The target is a carrier domain-containing protein from Coriobacteriia.

Target sequence: MTKDEIIAKLIEDAAIVYKADASTLAADTDISATLGTNSLNRMGMCAMIENHFDVVIPLAEFGTYKTFQDLADMIAEQDA

Starting nanobody, numbered sequentially along the chain: EVQLVESGGGLVQAGGSLRLSCVASGIDVEDNLMAWYRQPPGNERDWVATIFGGFIQYADSVKGRFTVSRDNAKNTLYLQMNSLEPEDTATYYCWDGEDEIWGQGTLVTVSS

Folding the sequences together gives this model.
């Protein structure tokens, strides 16, 4: 998958998990500032990422990723 | 005030087992995001395992060998480490994600 395809999928997943409008989200969206820091939602994102990309993002470290671009960069690095 | 106290570290031969404990006060381990990290000598802390409710994650390097669990009555988090390798040598830390508090660490040394 390209990074753009990964970002699009992450936004789709975030819209489901956070019950948000995907059209308001972009690659440079600050995830914590826009969608919040609730651990249950972050767990849902980690689970979706593991399911869709076969990549483990530690829930303990999810908050260190600022944007969907940052998540996609990490996911692409694992896939390389 | 939240406090985490790790114990159970020591010297063990390769292939051996240890169980680490993390006794918490000021929080409930059942209700919080908890994690184990380790810091090998001369290196940065590496994530080892996460537990949050029924959600558990392991680093690839320990999957199948390490098991995280908790005893809610004792407010204690455990890390069962089996099939230990020299590369597992590190100071192991318990971490509370809600308050971002670390324990003091417990040293595990695995000799060949």

Every structure and binding outcome here came from computation, and none was measured.

## Design 1: Q57F

We began in the binder's CDR2. Its Q57 hydrogen-bonded to the target's E50 and to the backbone of I57 and L59, while resting against V56 and P58. Q57F was evaluated against the starting nanobody, our initial template, and the predicted effect on binding was unfavorable.

The variant had no reliable pose. Phenylalanine cannot supply the hydrogen bonds of a glutamine amide, which probably explained the loss.

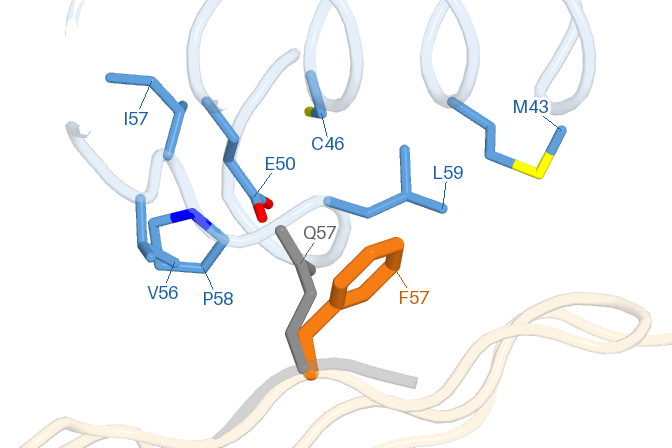
Q57F laid onto the template's pose near target E50, I57 and L59, with the old side chain gray, the new one orange and target residues blue. Here and below, any dashes link polar atoms that lie close in one sampled model; the text follows the consensus of the predictions, so the two can differ.

## Design 2: T50V

Next came the binder's T50, also in CDR2, which lay against target L59. Edited by T50V, the binder was predicted to hold the target less strongly than the template did.

No binding arrangement could be assigned with confidence. Valine has nearly the shape of threonine, with a methyl in place of the hydroxyl, so the result hinted that polarity mattered here.

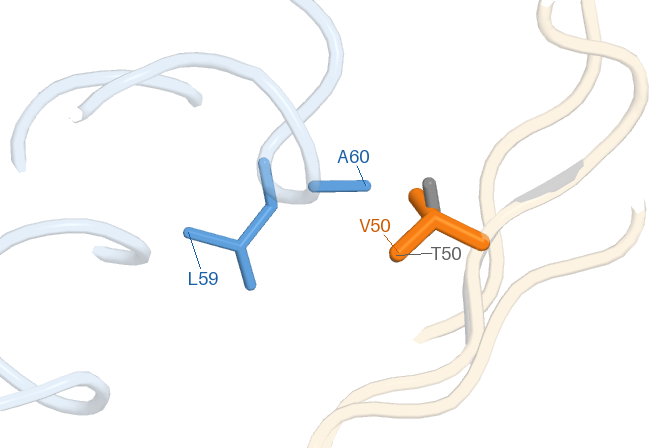
T50V superimposed on the template's pose, beside target L59 and A60.

## Design 3: A35P

In CDR1, the binder's A35 only grazed target A60. Adding A35P to the template was expected to make binding weaker.

The placement of this variant was uncertain, and such a faint original contact explained little. Proline restricts the backbone and removes its amide hydrogen, so it may have disturbed the nanobody's own strand.

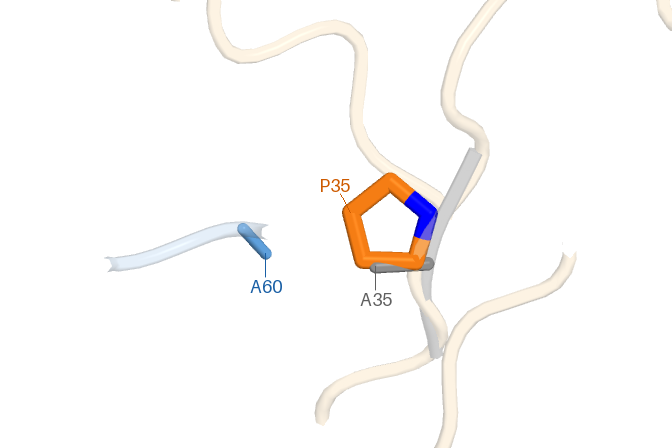
A35P overlaid on the template's pose, near target A60.

## Design 4: T50R

We returned to the binder's T50, next to target L59, and this time the mutation was to arginine. Against the template, T50R was predicted to leave a far poorer binder.

It yielded no trustworthy complex. Arginine is polar, but it is also long and charged, and it probably could not fit where a small residue had met the target's loop.

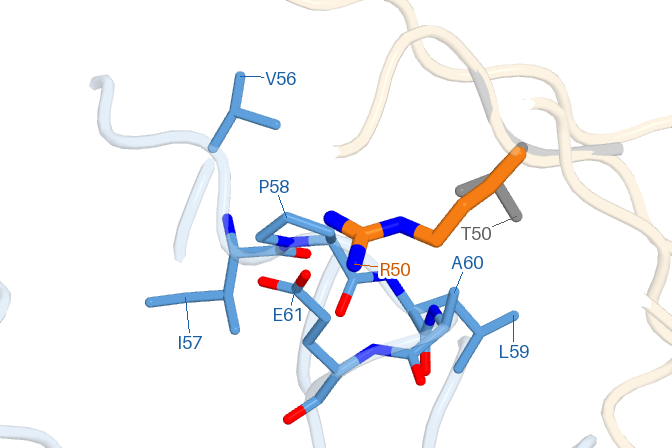
T50R laid onto the template's pose, with the target loop from V56 to E61.

## Design 5: Q57I

Q57I put a branched hydrocarbon in place of the binder glutamine that bonded to target E50 and the backbone of I57 and L59. This mutation was expected to weaken the complex.

Again the pose was unresolved. An aromatic and an aliphatic replacement had now both lost ground, suggesting that hydrophobic contact with target V56 and P58 could not make up for the amide.

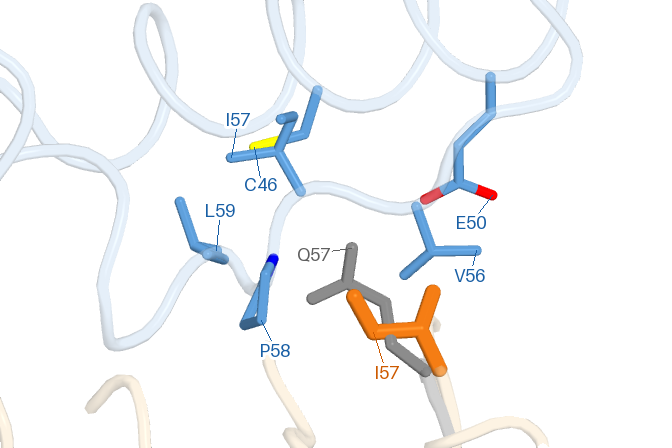
Q57I superimposed on the template's pose, among target E50, V56, I57, P58 and L59.

## Design 6: W95F

Over in CDR3, the binder's W95 leaned on target A60, and W95F made that aromatic side chain smaller. In summary, the prediction was an improvement, and this design became the template.

F95 still touched A60. The binder's L33 gained contact with that alanine, while its Y37 lost it. The smaller ring may have let the neighbors settle more comfortably around A60, although the contacts alone did not clearly account for the gain.

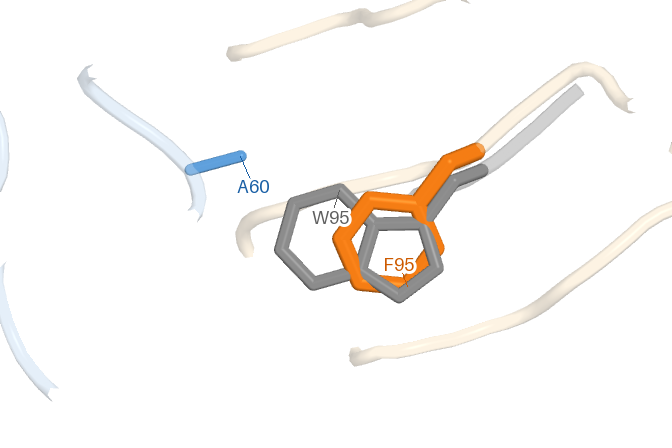
The W95F mutation beside target A60.

## Design 7: F52L

The binder's F52, in CDR2, sat against S39 and M43 on a target helix and L59 on the loop. When F52L was evaluated on the new template, the computed verdict on binding was strongly unfavorable.

There was no dependable pose to inspect. Leucine is hydrophobic too, so the likely problem was shape: it lacks the broad, flat face that had spanned helix and loop.

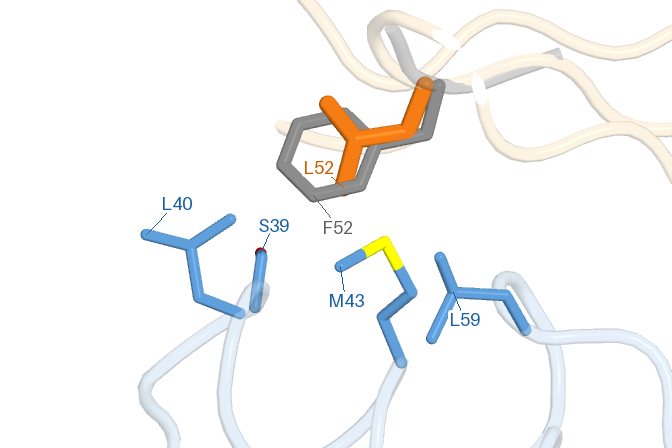
F52L among target S39, L40, M43 and L59.

## Design 8: E98T

In the binder's CDR3, E98 made a hydrogen bond to target S39. With E98T, the binder was predicted to bind much less strongly than the template.

The complex could not be modelled confidently. Threonine can form hydrogen bonds, but it is shorter and uncharged, so it probably lacked the reach or the accepting strength of the carboxylate.

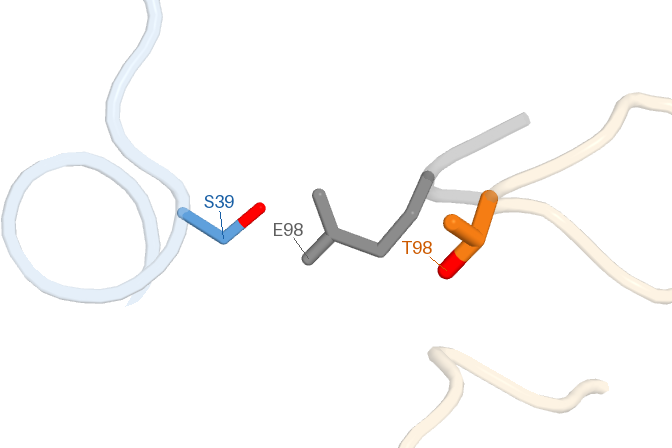
The E98T mutation near target S39.

## Design 9: F52W

F52W enlarged the binder ring that contacted target S39, M43 and L59. Adding it to the template was expected to make binding far weaker.

No convincing pose emerged. Taken with leucine, this suggested a closely fitted site, where being aromatic was not enough and the larger indole was hard to accommodate.

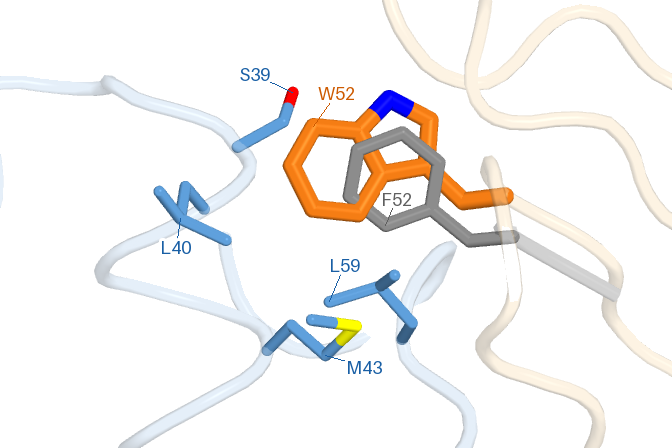
F52W with target S39, L40, M43 and L59.

## Design 10: A35W

The binder's A35 made only glancing contact with target A60, and A35W placed a much larger side chain there. Relative to the template, the mutation was predicted to give a far poorer binder.

Its position on the target remained uncertain. Tryptophan may have crowded the target loop or neighboring binder residues. A light contact, it seemed, need not mean there was room to fill.

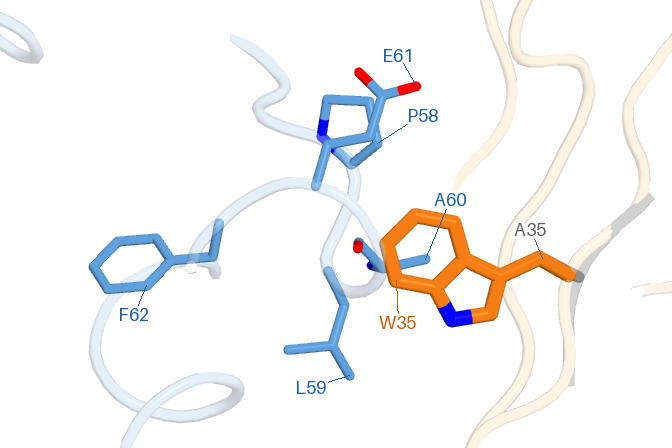
A35W overlaid on the template's pose, with the target stretch from P58 to F62.

## Design 11: E98L

E98L swapped the binder glutamate that bonded to target S39 for a hydrophobic residue of similar size. It was expected to weaken the complex greatly.

We had no reliable geometry for it. Leucine offers nothing for a serine hydroxyl to bond with, which pointed to the carboxylate, more than bulk, as the useful feature.

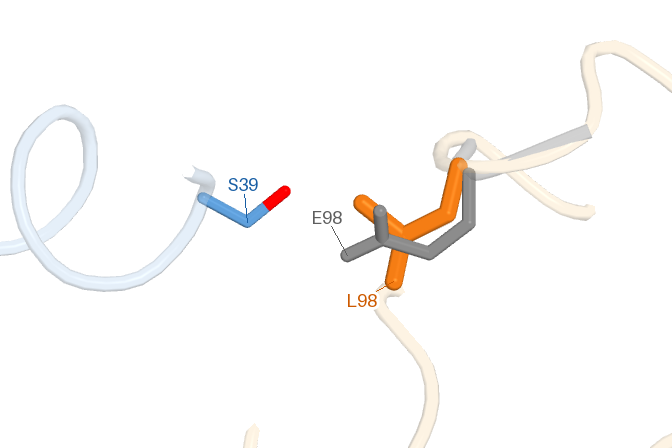
E98L laid onto the template's pose, near target S39.

## Design 12: F55M

Back in CDR2, the binder's F55 covered M43, C46 and A47 on the target helix, together with L59. F55M exchanged its ring for a flexible chain. The predicted result, in short, was a major setback.

The variant did not settle into a credible pose. Methionine suits a nonpolar patch in principle, but it probably could not cover this one as a rigid ring did.

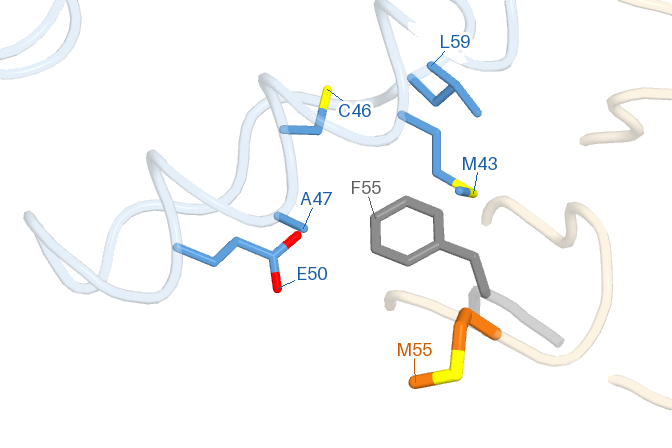
F55M superimposed on the template's pose, against target M43, C46, A47 and L59.

## Design 13: T50N

T50N introduced a short amide at the binder threonine that rested on target L59. Its effect on binding was evaluated, and the prediction was strongly favorable. This design became the template, carrying W95F along with it.

N50 hydrogen-bonded to the target backbone at L59 and A60, and also pressed against A60. Elsewhere, the binder's F52 picked up target L40, while F95 lost contact with A60. Asparagine probably had the length and polarity to satisfy the loop's backbone, where valine had no polar group and arginine was too large.

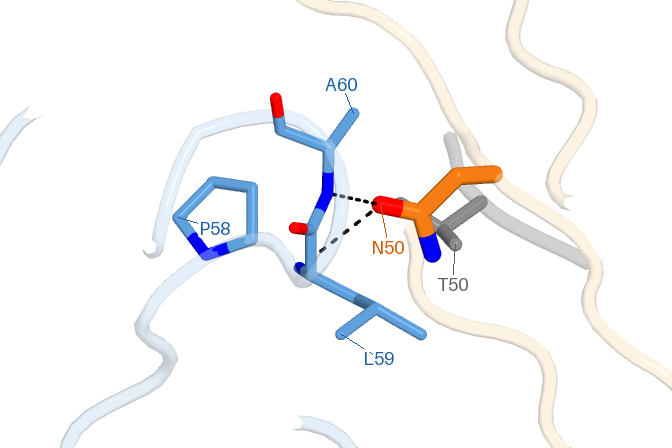
T50N alongside target P58, L59 and A60.

## Design 14: E98I

On this template, the binder's E98 still hydrogen-bonded to target S39. Edited by E98I, the binder was predicted to grip the target much less strongly.

This time we could see the contact: I98 merely brushed S39, and the hydrogen bond was gone. That supported the reading from threonine and leucine, that this spot called for a long side chain able to accept a hydrogen bond.

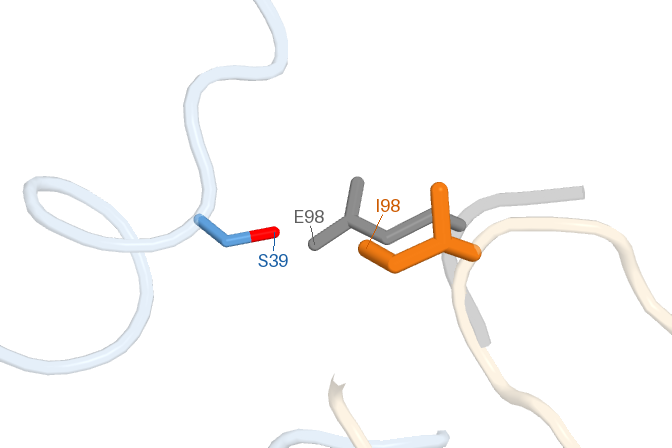
The E98I mutation beside target S39.

## Design 15: F52H

The binder's F52 now touched target L40 as well as S39, M43 and L59. Adding F52H, which brought a smaller, polar ring, was expected to make binding much weaker.

The predicted placement was unreliable. Histidine kept a flat shape, but its nitrogens were probably poor partners for the target's leucines and methionine.

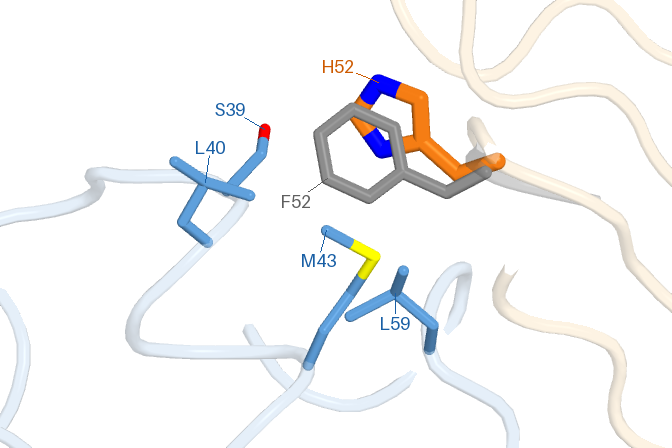
F52H amid target S39, L40, M43 and L59.

## Design 16: F52N

F52N put an amide at the same binder position, in place of the ring contacting target S39, L40, M43 and L59. Against the template, it was predicted to leave a much poorer binder.

No pose could be trusted. Asparagine had helped at binder position 50, where it met backbone groups. Here it would have faced mostly hydrophobic side chains, and likely left them poorly covered.

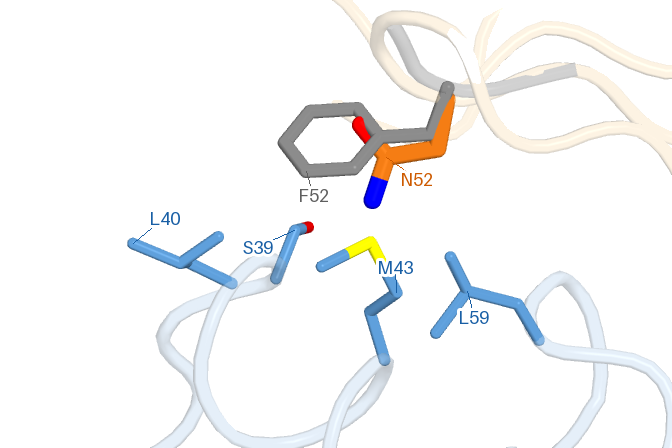
F52N overlaid on the template's pose, with target S39, L40, M43 and L59.

## Design 17: F52T

With F52T, a short, branched side chain replaced the binder ring lying between target S39, L40 and M43 and the loop's L59. The mutation was expected to weaken the complex severely.

Once more the arrangement was uncertain. Threonine was probably too small to bridge helix and loop. Across the replacements at this position, phenylalanine's size, flatness and hydrophobicity all appeared to matter.

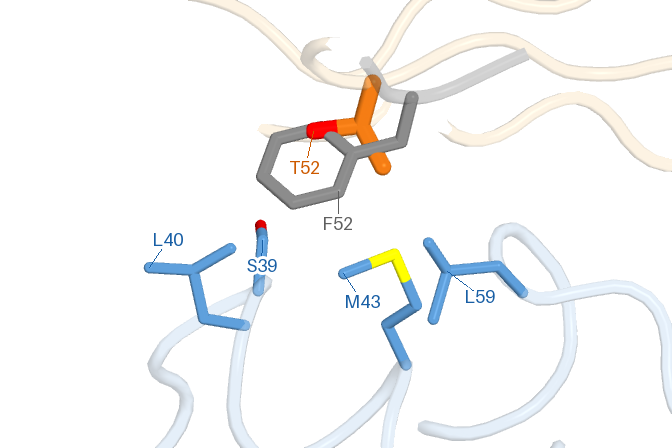
F52T near target S39, L40, M43 and L59.

## Design 18: N50V

The binder's N50 lay against target A60 and bonded to the backbone of L59 and A60. N50V tested valine here again, now alongside F95. The computed outcome amounted to a large setback.

The variant had no well-defined pose. Valine cannot make those backbone hydrogen bonds, which likely explained why it gave up so much against asparagine.

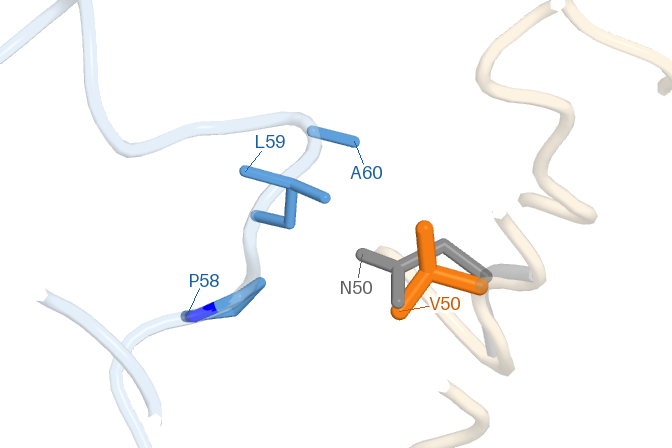
N50V laid onto the template's pose, by target P58, L59 and A60.

## Design 19: F55Y

F55Y added a hydroxyl to the binder ring that rested on target M43, C46, A47 and L59. Evaluated against the template, its predicted effect on binding was unfavorable.

Y55 kept M43, C46 and L59 but lost A47, and the binder's Q57 lost its hydrogen bond to target E50. The hydroxyl may have nudged the ring aside and disturbed its neighbor. Together with methionine, this suggested that the patch preferred a plain, nonpolar ring.

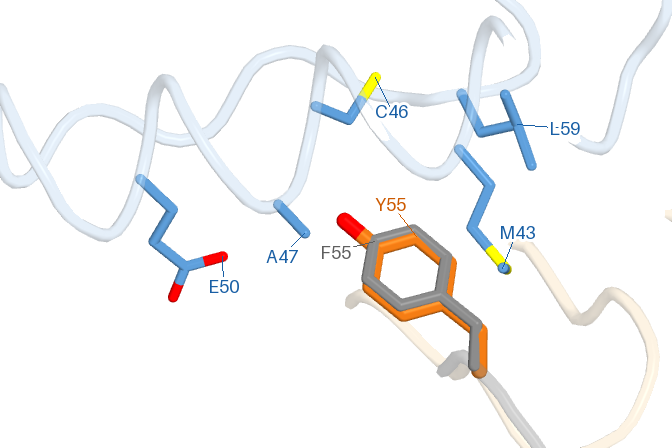
F55Y against target M43, C46, A47, E50 and L59.

## What the target wanted

The best design was design 13, which combined W95F and T50N. It had a confidently modelled interface and was predicted to bind far better than the starting nanobody.

Its sequence: EVQLVESGGGLVQAGGSLRLSCVASGIDVEDNLMAWYRQPPGNERDWVANIFGGFIQYADSVKGRFTVSRDNAKNTLYLQMNSLEPEDTATYYCFDGEDEIWGQGTLVTVSS

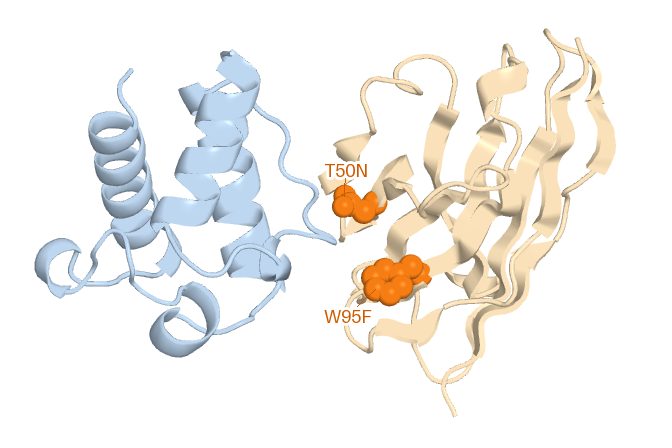
The whole final complex, with the target pale blue, the binder pale orange and the side chains that differ from the start as orange spheres.

Along the target's loop, the predictions favored binder amides that could reach the backbone. N50 bonded to L59 and A60, while Q57 bonded to I57 and L59 and also reached E50 on the helix. Hydrophobic replacements fared worse at both binder positions, and arginine fared far worse at 50.

On the mostly nonpolar surface formed by target L40, M43, C46, A47 and L59, the predictions favored phenylalanine at binder positions 52 and 55. Every smaller, larger, more flexible or more polar substitute tried there lost ground. Beside that surface, target S39 was best served by the binder's E98, whose carboxylate neither threonine nor a hydrophobic side chain could replace.

Near target A60, the predictions favored modest bulk in the binder: phenylalanine over tryptophan at 95, and alanine over proline or tryptophan at 35. The remaining contacts came from binder L33 on target L59, framework W47 on V56 and P58, and framework Y37 hydrogen-bonding to E61, though these binder residues were never varied. Overall, the predictions favored closely fitted phenyl rings on the hydrophobic patch and polar partners for the loop backbone and S39, and they argued against crowding the loop or trading those hydrogen bonds for hydrophobic bulk.